User: A tryptophan sits on a helix among hydrophobic side chains, with glutamates and arginines nearby. That is the site on my target, a Brevundimonas transcriptional regulator with an XRE-family HTH domain.

Target sequence: MSDEPTASDLLKAAIGERLMIWRLALRMSRESVARKADVSVDYVYRLEQGWEDPTVTTLHALALALETNLHELLEVSGEELGLAADNAAKMRPV

Starting nanobody: QVQLVESGGGLVQAEGSLRLSCLVSGDVYDLNLVGWYRQAPGKQREFVARIIGDIRIEYADSVRGRFTISKDNSKKTLYLQMGSLQPEDTAVYYCRLRGSGSYWGQGTQVTVSS

Modelled complex:
């Protein structure tokens, strides 16, 4: 069993965090976003935790629900990915 | 009836500094999702910097390390401190507020001479 997050795991975590902070900045509930994007509330939660690999069309629906576009929503820098990797490494038990 | 008014633009020599301000007036709850954008002549408007909630600050790669975005919620003011300015930074700079609507300022010209 692997102790290290994959590049895919890091990307999903970064996107999930971005979805969450964007939603919170707009003062939107997960229920409101889910309704507008036509997905379940649980799915929004799992996306925010980095546990889901969304399709491009699902991300587009989420961007519209968050009153933004894919370009803004997916603007994830290499620095953000580096911070996610560092956090994951530091949270591993010794 | 929300208005955004930029100030602090002007002419500056390369390697110089400027501080832009954006005063937000009207029926606004907070500055939760705010940012700066710029548009050079003949180019599309591009992202410069943004603050997302009180949690995340983001910069375009071209300005990272040279520009600093900040805000003062009590004064309803957004700032952009611009250092190490280069001629390529010449543009009209716009502030933007999102939340209970999408609002743009009228823009302030920044011109960097070599």
């Amino acid at each position: 069993m692997s102790d290290e997050p994959t590049a895919s795991d890091l990307l999903k975590a970064a996107i999930g965090e971005r979805l969450m902070i964007w939603r919170l900045a707009l003062r939107m509930s997960r229920e409101s976003v889910a309704r507008k994007a036509d997905v379940s509330v649980d799915y929004v939660y799992r996306l925010e935790q980095g546990w889901e690999d969304p399709t491009v069309t699902t991300l587009h629906a989420l961007a519209l629900a968050l009153e933004t576009n894919l370009h803004e929503l997916l603007e994830v820098s290499g620095e953000e990915l580096g911070l996610a990797a560092d956090n994951a490494a530091k949270m591993r038990p010794v | 009836q929300v208005q955004l008014v930029e100030s602090g633009g002007g002419l500056v020599q390369a390697e110089g500094s400027l501080r832009l301000s954006c005063l937000v007036s009207g029926d606004v709850y907070d500055l939760n999702l705010v940012g700066w954008y710029r548009q050079a002549p003949g180019k599309q408007r591009e992202f410069v910097a943004r603050i997302i909630g009180d949690i995340r600050i983001e910069y375009a790669d071209s300005v990272r390390g040279r520009f600093t975005i900040s805000k003062d919620n009590s004064k309803k003011t957004l700032y952009l401190q611009m250092g190490s300015l280069q001629p390529e930074d010449t543009a009209v700079y716009y502030c933007r507020l999102r939340g209970s609507g999408s609002y743009w300022g009228q823009g302030t010209q920044v011109t960097v001479s070599s």

How do the two meet?

Model: Numbering runs sequentially along each chain, with no antibody scheme. The tryptophan is the target's Trp22, which forms a hydrophobic patch with Ile21, Ala25 and Leu26. The binder covers it with Leu33 from CDR1 and Ile52 and Ile55 from CDR2, while binder arginines pair with the surrounding target glutamates. These structures are computed rather than measured, as is every gain, loss or lack of change.

User: What happens with Arg50Tyr and Arg56Lys together in CDR2?

Model: The binder's Arg50 rests on target Trp22 and forms salt bridges with Glu72 and Glu75, while its Arg56 touches Ile21 and pairs with Glu17 and Glu80. Both lie near the target's Arg18. This variant is a far poorer predicted binder than the start. It has no reliable pose, so disrupted charge pairing is only a likely cause, and the swaps cannot be judged separately here.

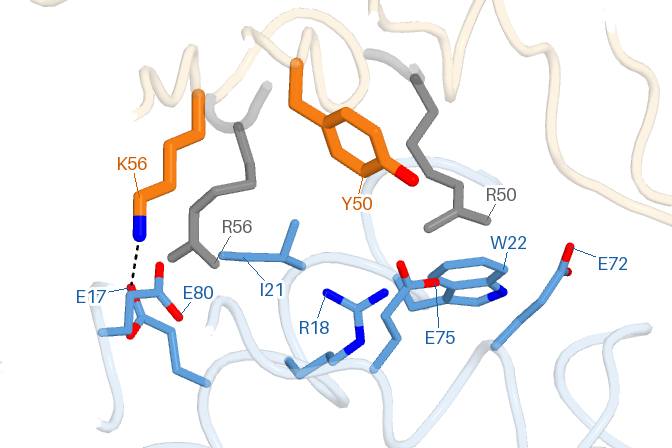
Arg50Tyr and Arg56Lys near target Trp22, Glu17, Glu72, Glu75 and Glu80, with old side chains gray, new ones orange and target residues blue. Throughout, dashed lines are the polar contacts of just the one model drawn; the text goes by what most predictions agree on, which may be fewer bonds.

User: And Arg50Lys alone?

Model: This keeps a positive charge where arginine meets the target's Trp22, Glu72 and Glu75. The swap is predicted to diminish binding, and the nanobody cannot be placed with confidence. Charge alone seems insufficient, perhaps because lysine lacks arginine's flat, hydrogen-bonding guanidinium group.

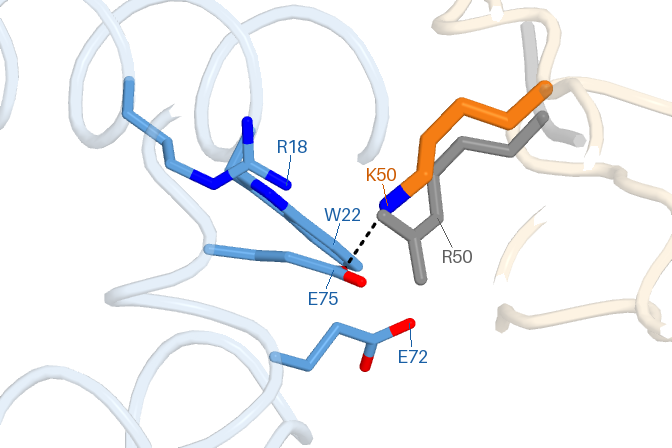
Arg50Lys with target Arg18, Trp22, Glu72 and Glu75.

User: What about Tyr29Phe in CDR1?

Model: The binder's Tyr29 lies against target Arg27. Removing its hydroxyl leaves predicted binding about the same. Phenylalanine makes no lasting contact with the target, which suggests that the tyrosine's contact is worth little.

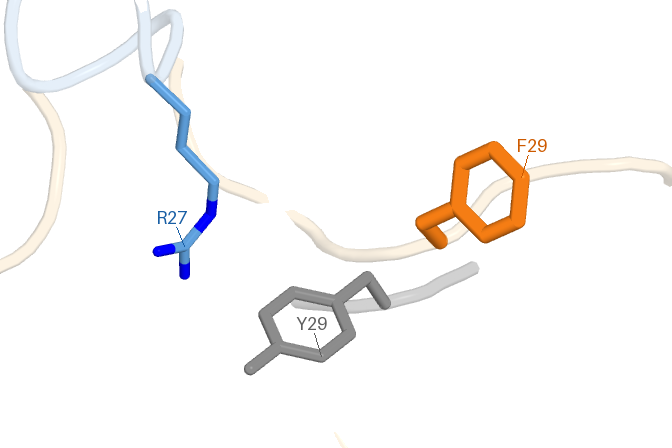
Tyr29Phe beside target Arg27.

User: Suppose Tyr29Gly comes with Ile55Val.

Model: These remove the ring touching target Arg27 and shorten the CDR2 side chain on target Ile21. Predicted binding is essentially unchanged, so the start remains the current lead. Gly29 has no steady contact, Val55 only grazes Ile21, and the binder's Asp30 loses its salt bridge to Arg27. The interface apparently tolerates some loosening here.

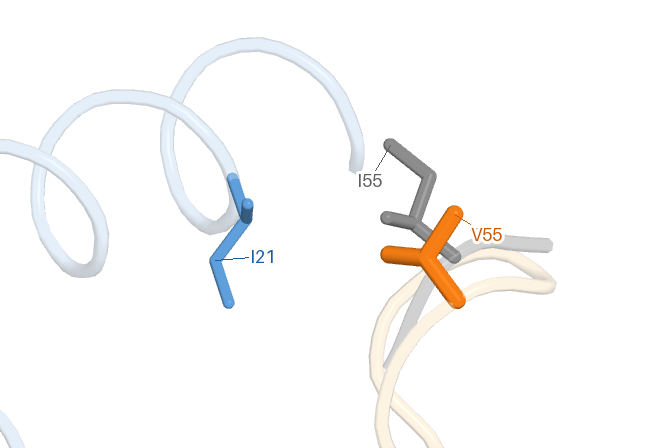
Ile55Val beside target Ile21.

User: How about Tyr29Lys with Leu33Ile?

Model: Both are in CDR1, where Tyr29 touches target Arg27 and Leu33 covers target Trp22 and Leu26. The pair is predicted to boost binding, and this variant becomes the current lead. Lys29 finds no steady partner, while Ile33 keeps leucine's contacts and adds target Ala25. Elsewhere, the binder's Ile55 gains packing against Leu24, and its Arg98 against Thr68. Isoleucine's branching may fit the patch more closely, though neither swap is tested alone.

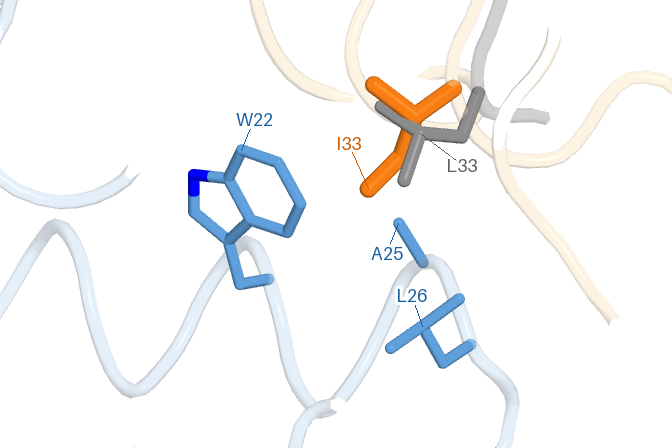
Leu33Ile with target Trp22, Ala25 and Leu26.

User: On that background, what does Arg50Tyr do by itself?

Model: In the current lead, Arg50 pairs with target Glu75 and sits near target Arg18. Tyrosine is predicted to diminish binding sharply, and no dependable pose emerges. A neutral, rigid ring cannot replace the salt bridge, which probably outweighs any relief from the neighbouring positive charge.

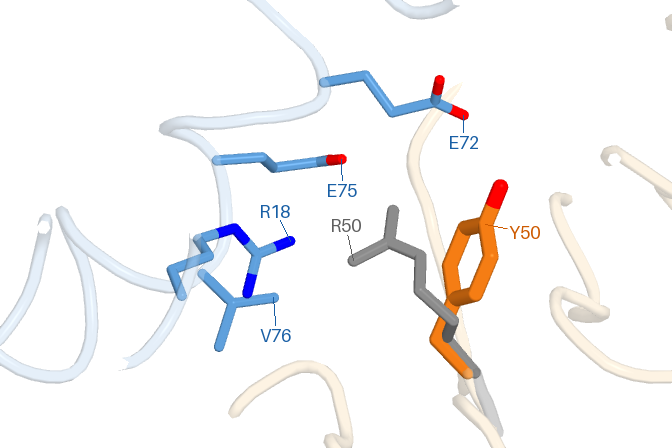
Arg50Tyr laid onto the earlier design's pose, with target Arg18, Glu72, Glu75 and Val76.

User: What of Arg98Lys in CDR3?

Model: The binder's Arg98 hydrogen-bonds to the target's Glu67 backbone and to Thr68, leans on Thr68, and pairs with Glu72. The variant is neither a better nor a poorer predicted binder, so arginine stays. Lysine keeps the backbone bond and settles against target Trp22 and Leu26, possibly making up in packing what it loses in polar contacts.

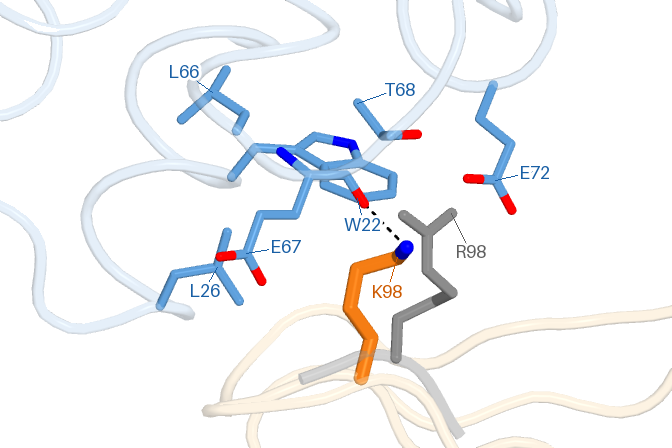
Arg98Lys with target Trp22, Leu26, Glu67, Thr68 and Glu72.

User: And next door, Gly99Ser?

Model: The binder's Gly99 only brushes target Leu26 and Glu67. Predicted binding holds about level, and the swap is not kept. Serine brushes the same residues, so a small side chain seems to fit without adding anything.

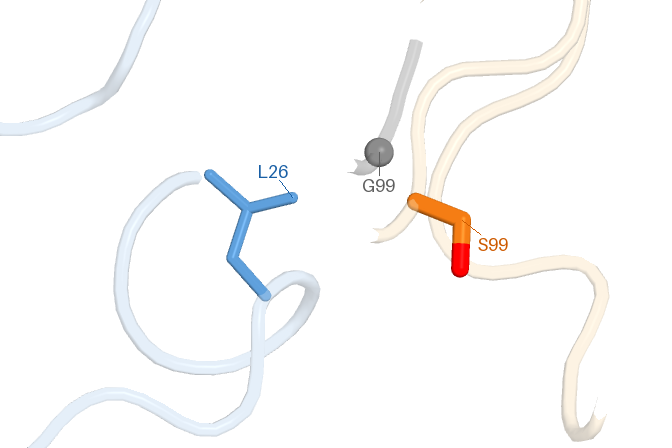
Gly99Ser near target Leu26.

User: What does Glu58Leu do?

Model: Glu58, in CDR2, forms a salt bridge with target Arg18 but also lies near the like-charged target Glu80. Leucine makes a poorer predicted binder. It hardly reaches either residue, and the binder's Ile55 loses its contact with Leu24. The salt bridge is probably worth more than the repulsion costs.

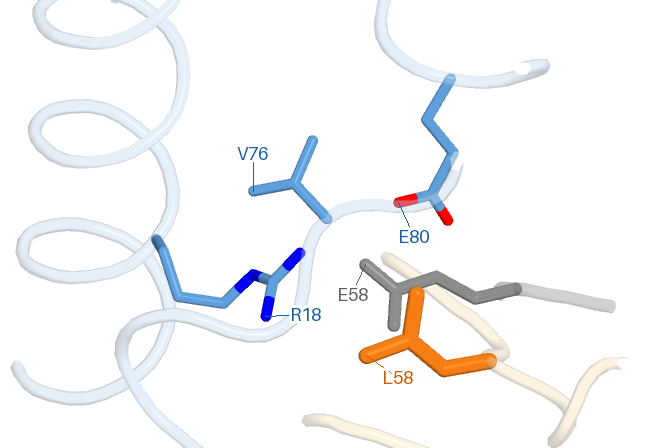
Glu58Leu with target Arg18, Val76 and Glu80.

User: How does Arg50His fare?

Model: It replaces the arginine that pairs with target Glu75 near Arg18, and it is predicted to diminish binding. Histidine makes only faint contact with Arg18, and the pose shifts. The binder's Arg98 moves onto Trp22, giving up its Glu67 backbone bond and its packing against Thr68. Shorter and mostly neutral, histidine seems unable to engage the glutamate.

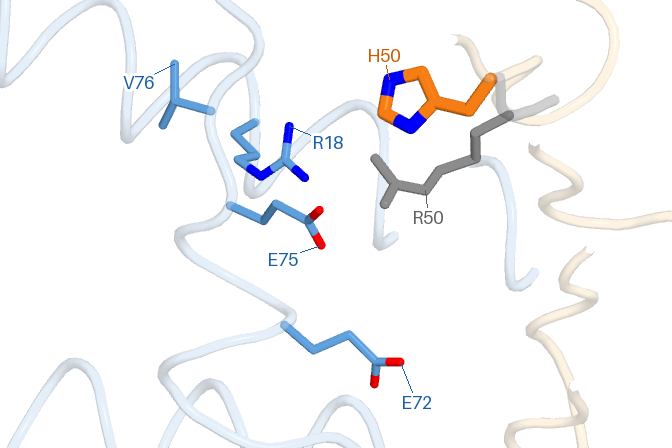
Arg50His with target Arg18, Glu72, Glu75 and Val76.

User: What about Gly99Ile?

Model: This is again the CDR3 glycine that skims target Leu26 and Glu67. The result is a poorer predicted binder. Isoleucine touches them just as lightly, so the contacts do not explain it. Since serine is tolerated, a bulky, branched side chain may strain the loop.

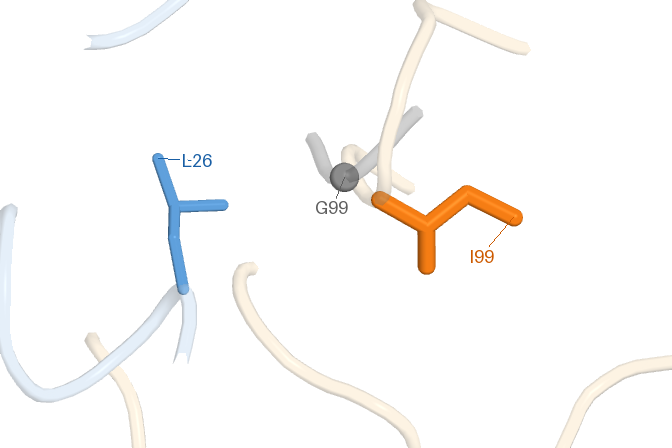
Gly99Ile near target Leu26.

User: And Asn32Thr combined with Ile52Arg?

Model: In CDR1, Asn32 hydrogen-bonds to the backbone of target Ala25, and in CDR2, Ile52 sits on target Ile21 and Trp22. Together the swaps are predicted to diminish binding greatly, leaving no trustworthy pose. A charge pushed into the hydrophobic patch could be responsible, as could a lost hydrogen bond, or both.

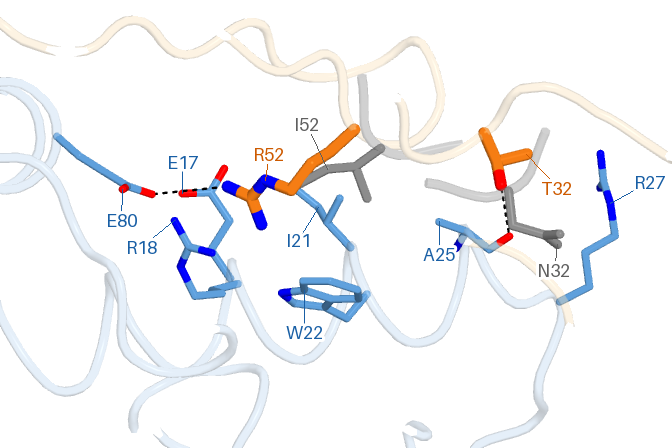
Asn32Thr and Ile52Arg with target residues including Arg18, Ile21, Trp22 and Ala25.

User: What happens with Glu58Tyr?

Model: A ring replaces the binder glutamate that pairs with target Arg18 close to Glu80. This variant is a poorer predicted binder than the current lead. Tyrosine lies against Glu80, but as with leucine, the lost salt bridge appears to go uncompensated.

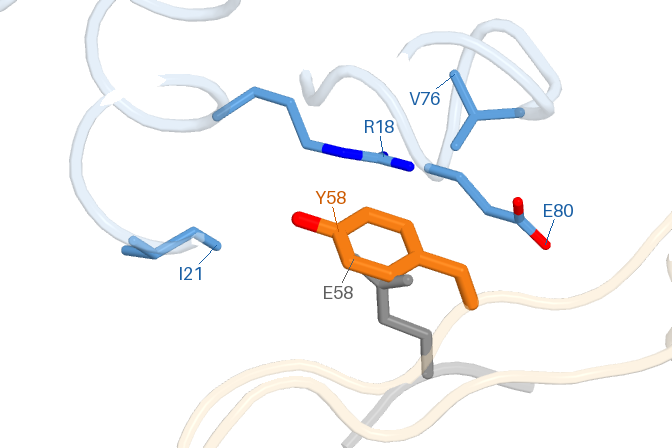
Glu58Tyr with target Arg18, Ile21, Val76 and Glu80.

User: Suppose Ile33Pro and Ile52Thr come together.

Model: The binder's Ile33 covers target Trp22, Ala25 and Leu26, and its Ile52 covers Ile21 and Trp22. The combination is a much poorer predicted binder, with no credible pose. Proline may distort the backbone, and the smaller, polar threonine may cover the patch badly, but their shares cannot be separated.

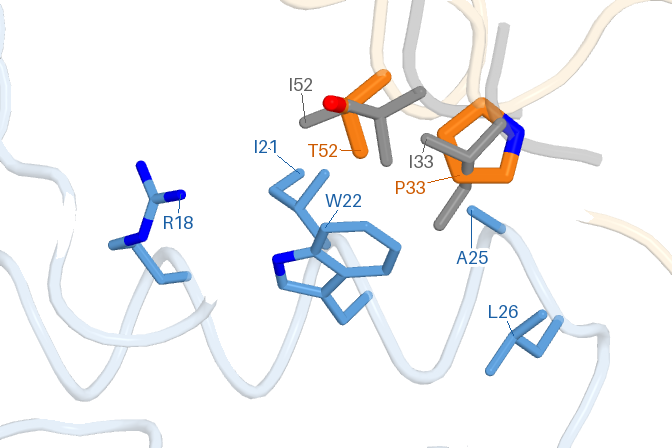
Ile33Pro and Ile52Thr with target Ile21, Trp22, Ala25 and Leu26.

User: What does Asp30Ser change?

Model: Asp30, in CDR1, makes a salt bridge with target Arg27. The swap has little effect on predicted binding, and aspartate stays. Serine scarcely reaches Arg27, so this bridge again looks dispensable, perhaps because water competes for it.

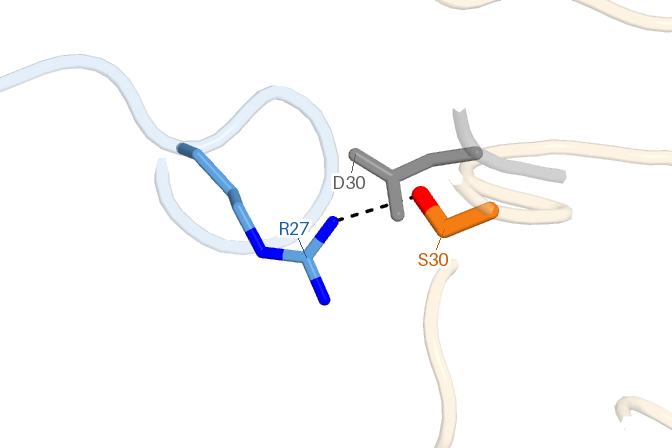
Asp30Ser beside target Arg27.

User: And Gly53Phe?

Model: Gly53, in CDR2, makes glancing contact with target Ala25. Phenylalanine is predicted to diminish binding severely, and its placement is uncertain. There may be no room for a ring so near the helix, or the loop may need a backbone shape that glycine allows.

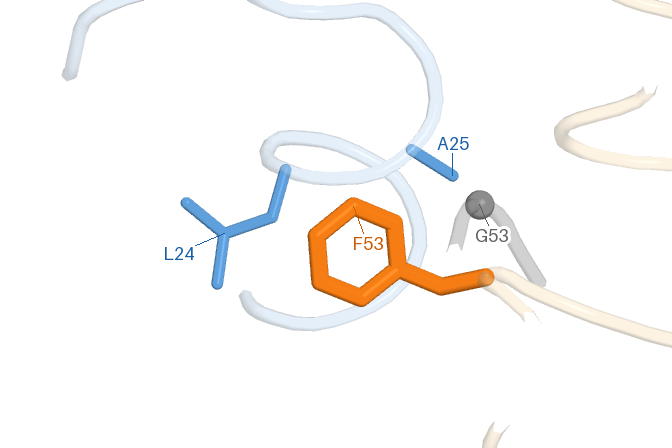
Gly53Phe near target Leu24 and Ala25.

User: How about Ile52Leu?

Model: This moves a branch in the side chain resting on target Ile21 and Trp22. The variant is a better predicted binder and becomes the current lead. Leucine touches the same residues, while the binder's Arg98 gains contact with Trp22 and loses its Glu67 backbone bond and Thr68 packing. That rearrangement also accompanies Arg50His, so a snugger leucine fit is the more plausible reason.

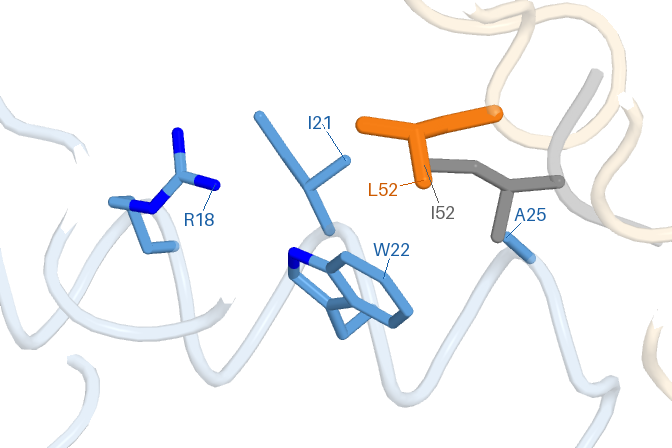
Ile52Leu with target Arg18, Ile21, Trp22 and Ala25.

User: What about Ser100Gly?

Model: Ser100, in CDR3, only just reaches target Glu67. Removing its side chain is predicted to boost binding, and the swap joins the current lead. The backbones of binder Gly100 and Gly99 now hydrogen-bond to Glu67, and binder Asn32 gains contact with Leu26. Glycine's flexibility probably lets the loop turn its backbone toward the glutamate.

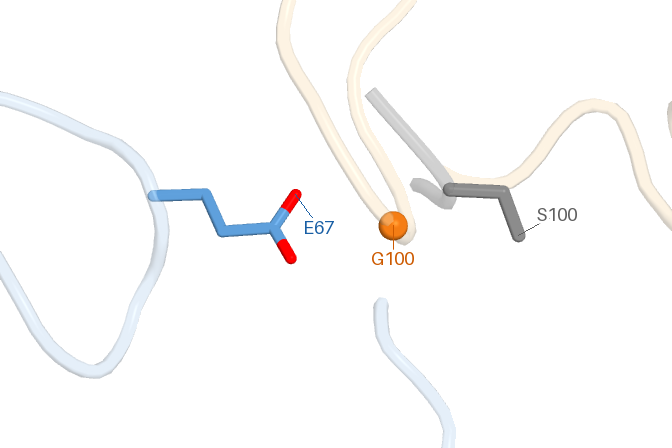
Ser100Gly beside target Glu67.

User: Which design comes out best overall?

Model: The one carrying Tyr29Lys, Leu33Ile, Ile52Leu and Ser100Gly. It is a far better predicted binder than the start, although confidence in its modelled interface is moderate.

Final sequence: QVQLVESGGGLVQAEGSLRLSCLVSGDVKDLNIVGWYRQAPGKQREFVARILGDIRIEYADSVRGRFTISKDNSKKTLYLQMGSLQPEDTAVYYCRLRGGGSYWGQGTQVTVSS

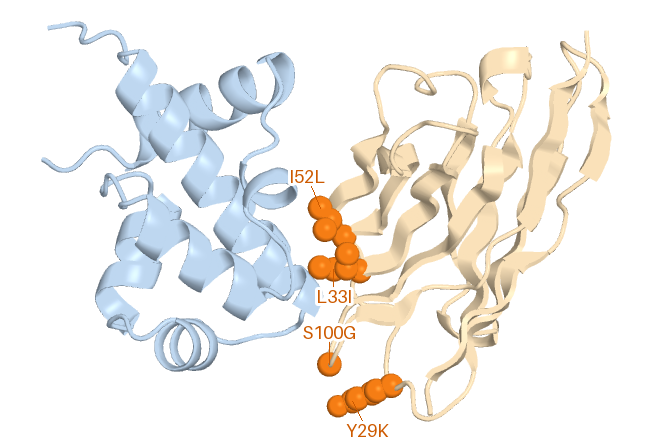
The final complex, with the target pale blue, the binder pale orange and side chains that differ from the start as orange spheres.

User: So what does this target want from a binder?

Model: The predictions favor aliphatic side chains over the target's Ile21, Trp22, Ala25 and Leu26, with isoleucine at binder position 33 and leucine at 52 in the best design. Around that patch they favor complementary charges: binder Arg50 facing Glu72 and Glu75, and binder Glu58 facing Arg18. In CDR3 they favor a small residue at 99 and glycine at 100, where the backbone can meet target Glu67.

The binder's Tyr37 and Arg96 also engage Glu72, its Arg56 pairs with Glu17, and its Asn32 bonds to the Ala25 backbone, but no variant isolates their value. Binder positions 29 and 30 look permissive, and 55 and 98 accept the conservative swaps tried.

The predictions argue against replacing the binder's Arg50, even with lysine, removing the charge at 58, or adding bulk at 53 or 99. Polar or charged residues at 52 and proline at 33 also look risky, though that evidence comes only from paired swaps.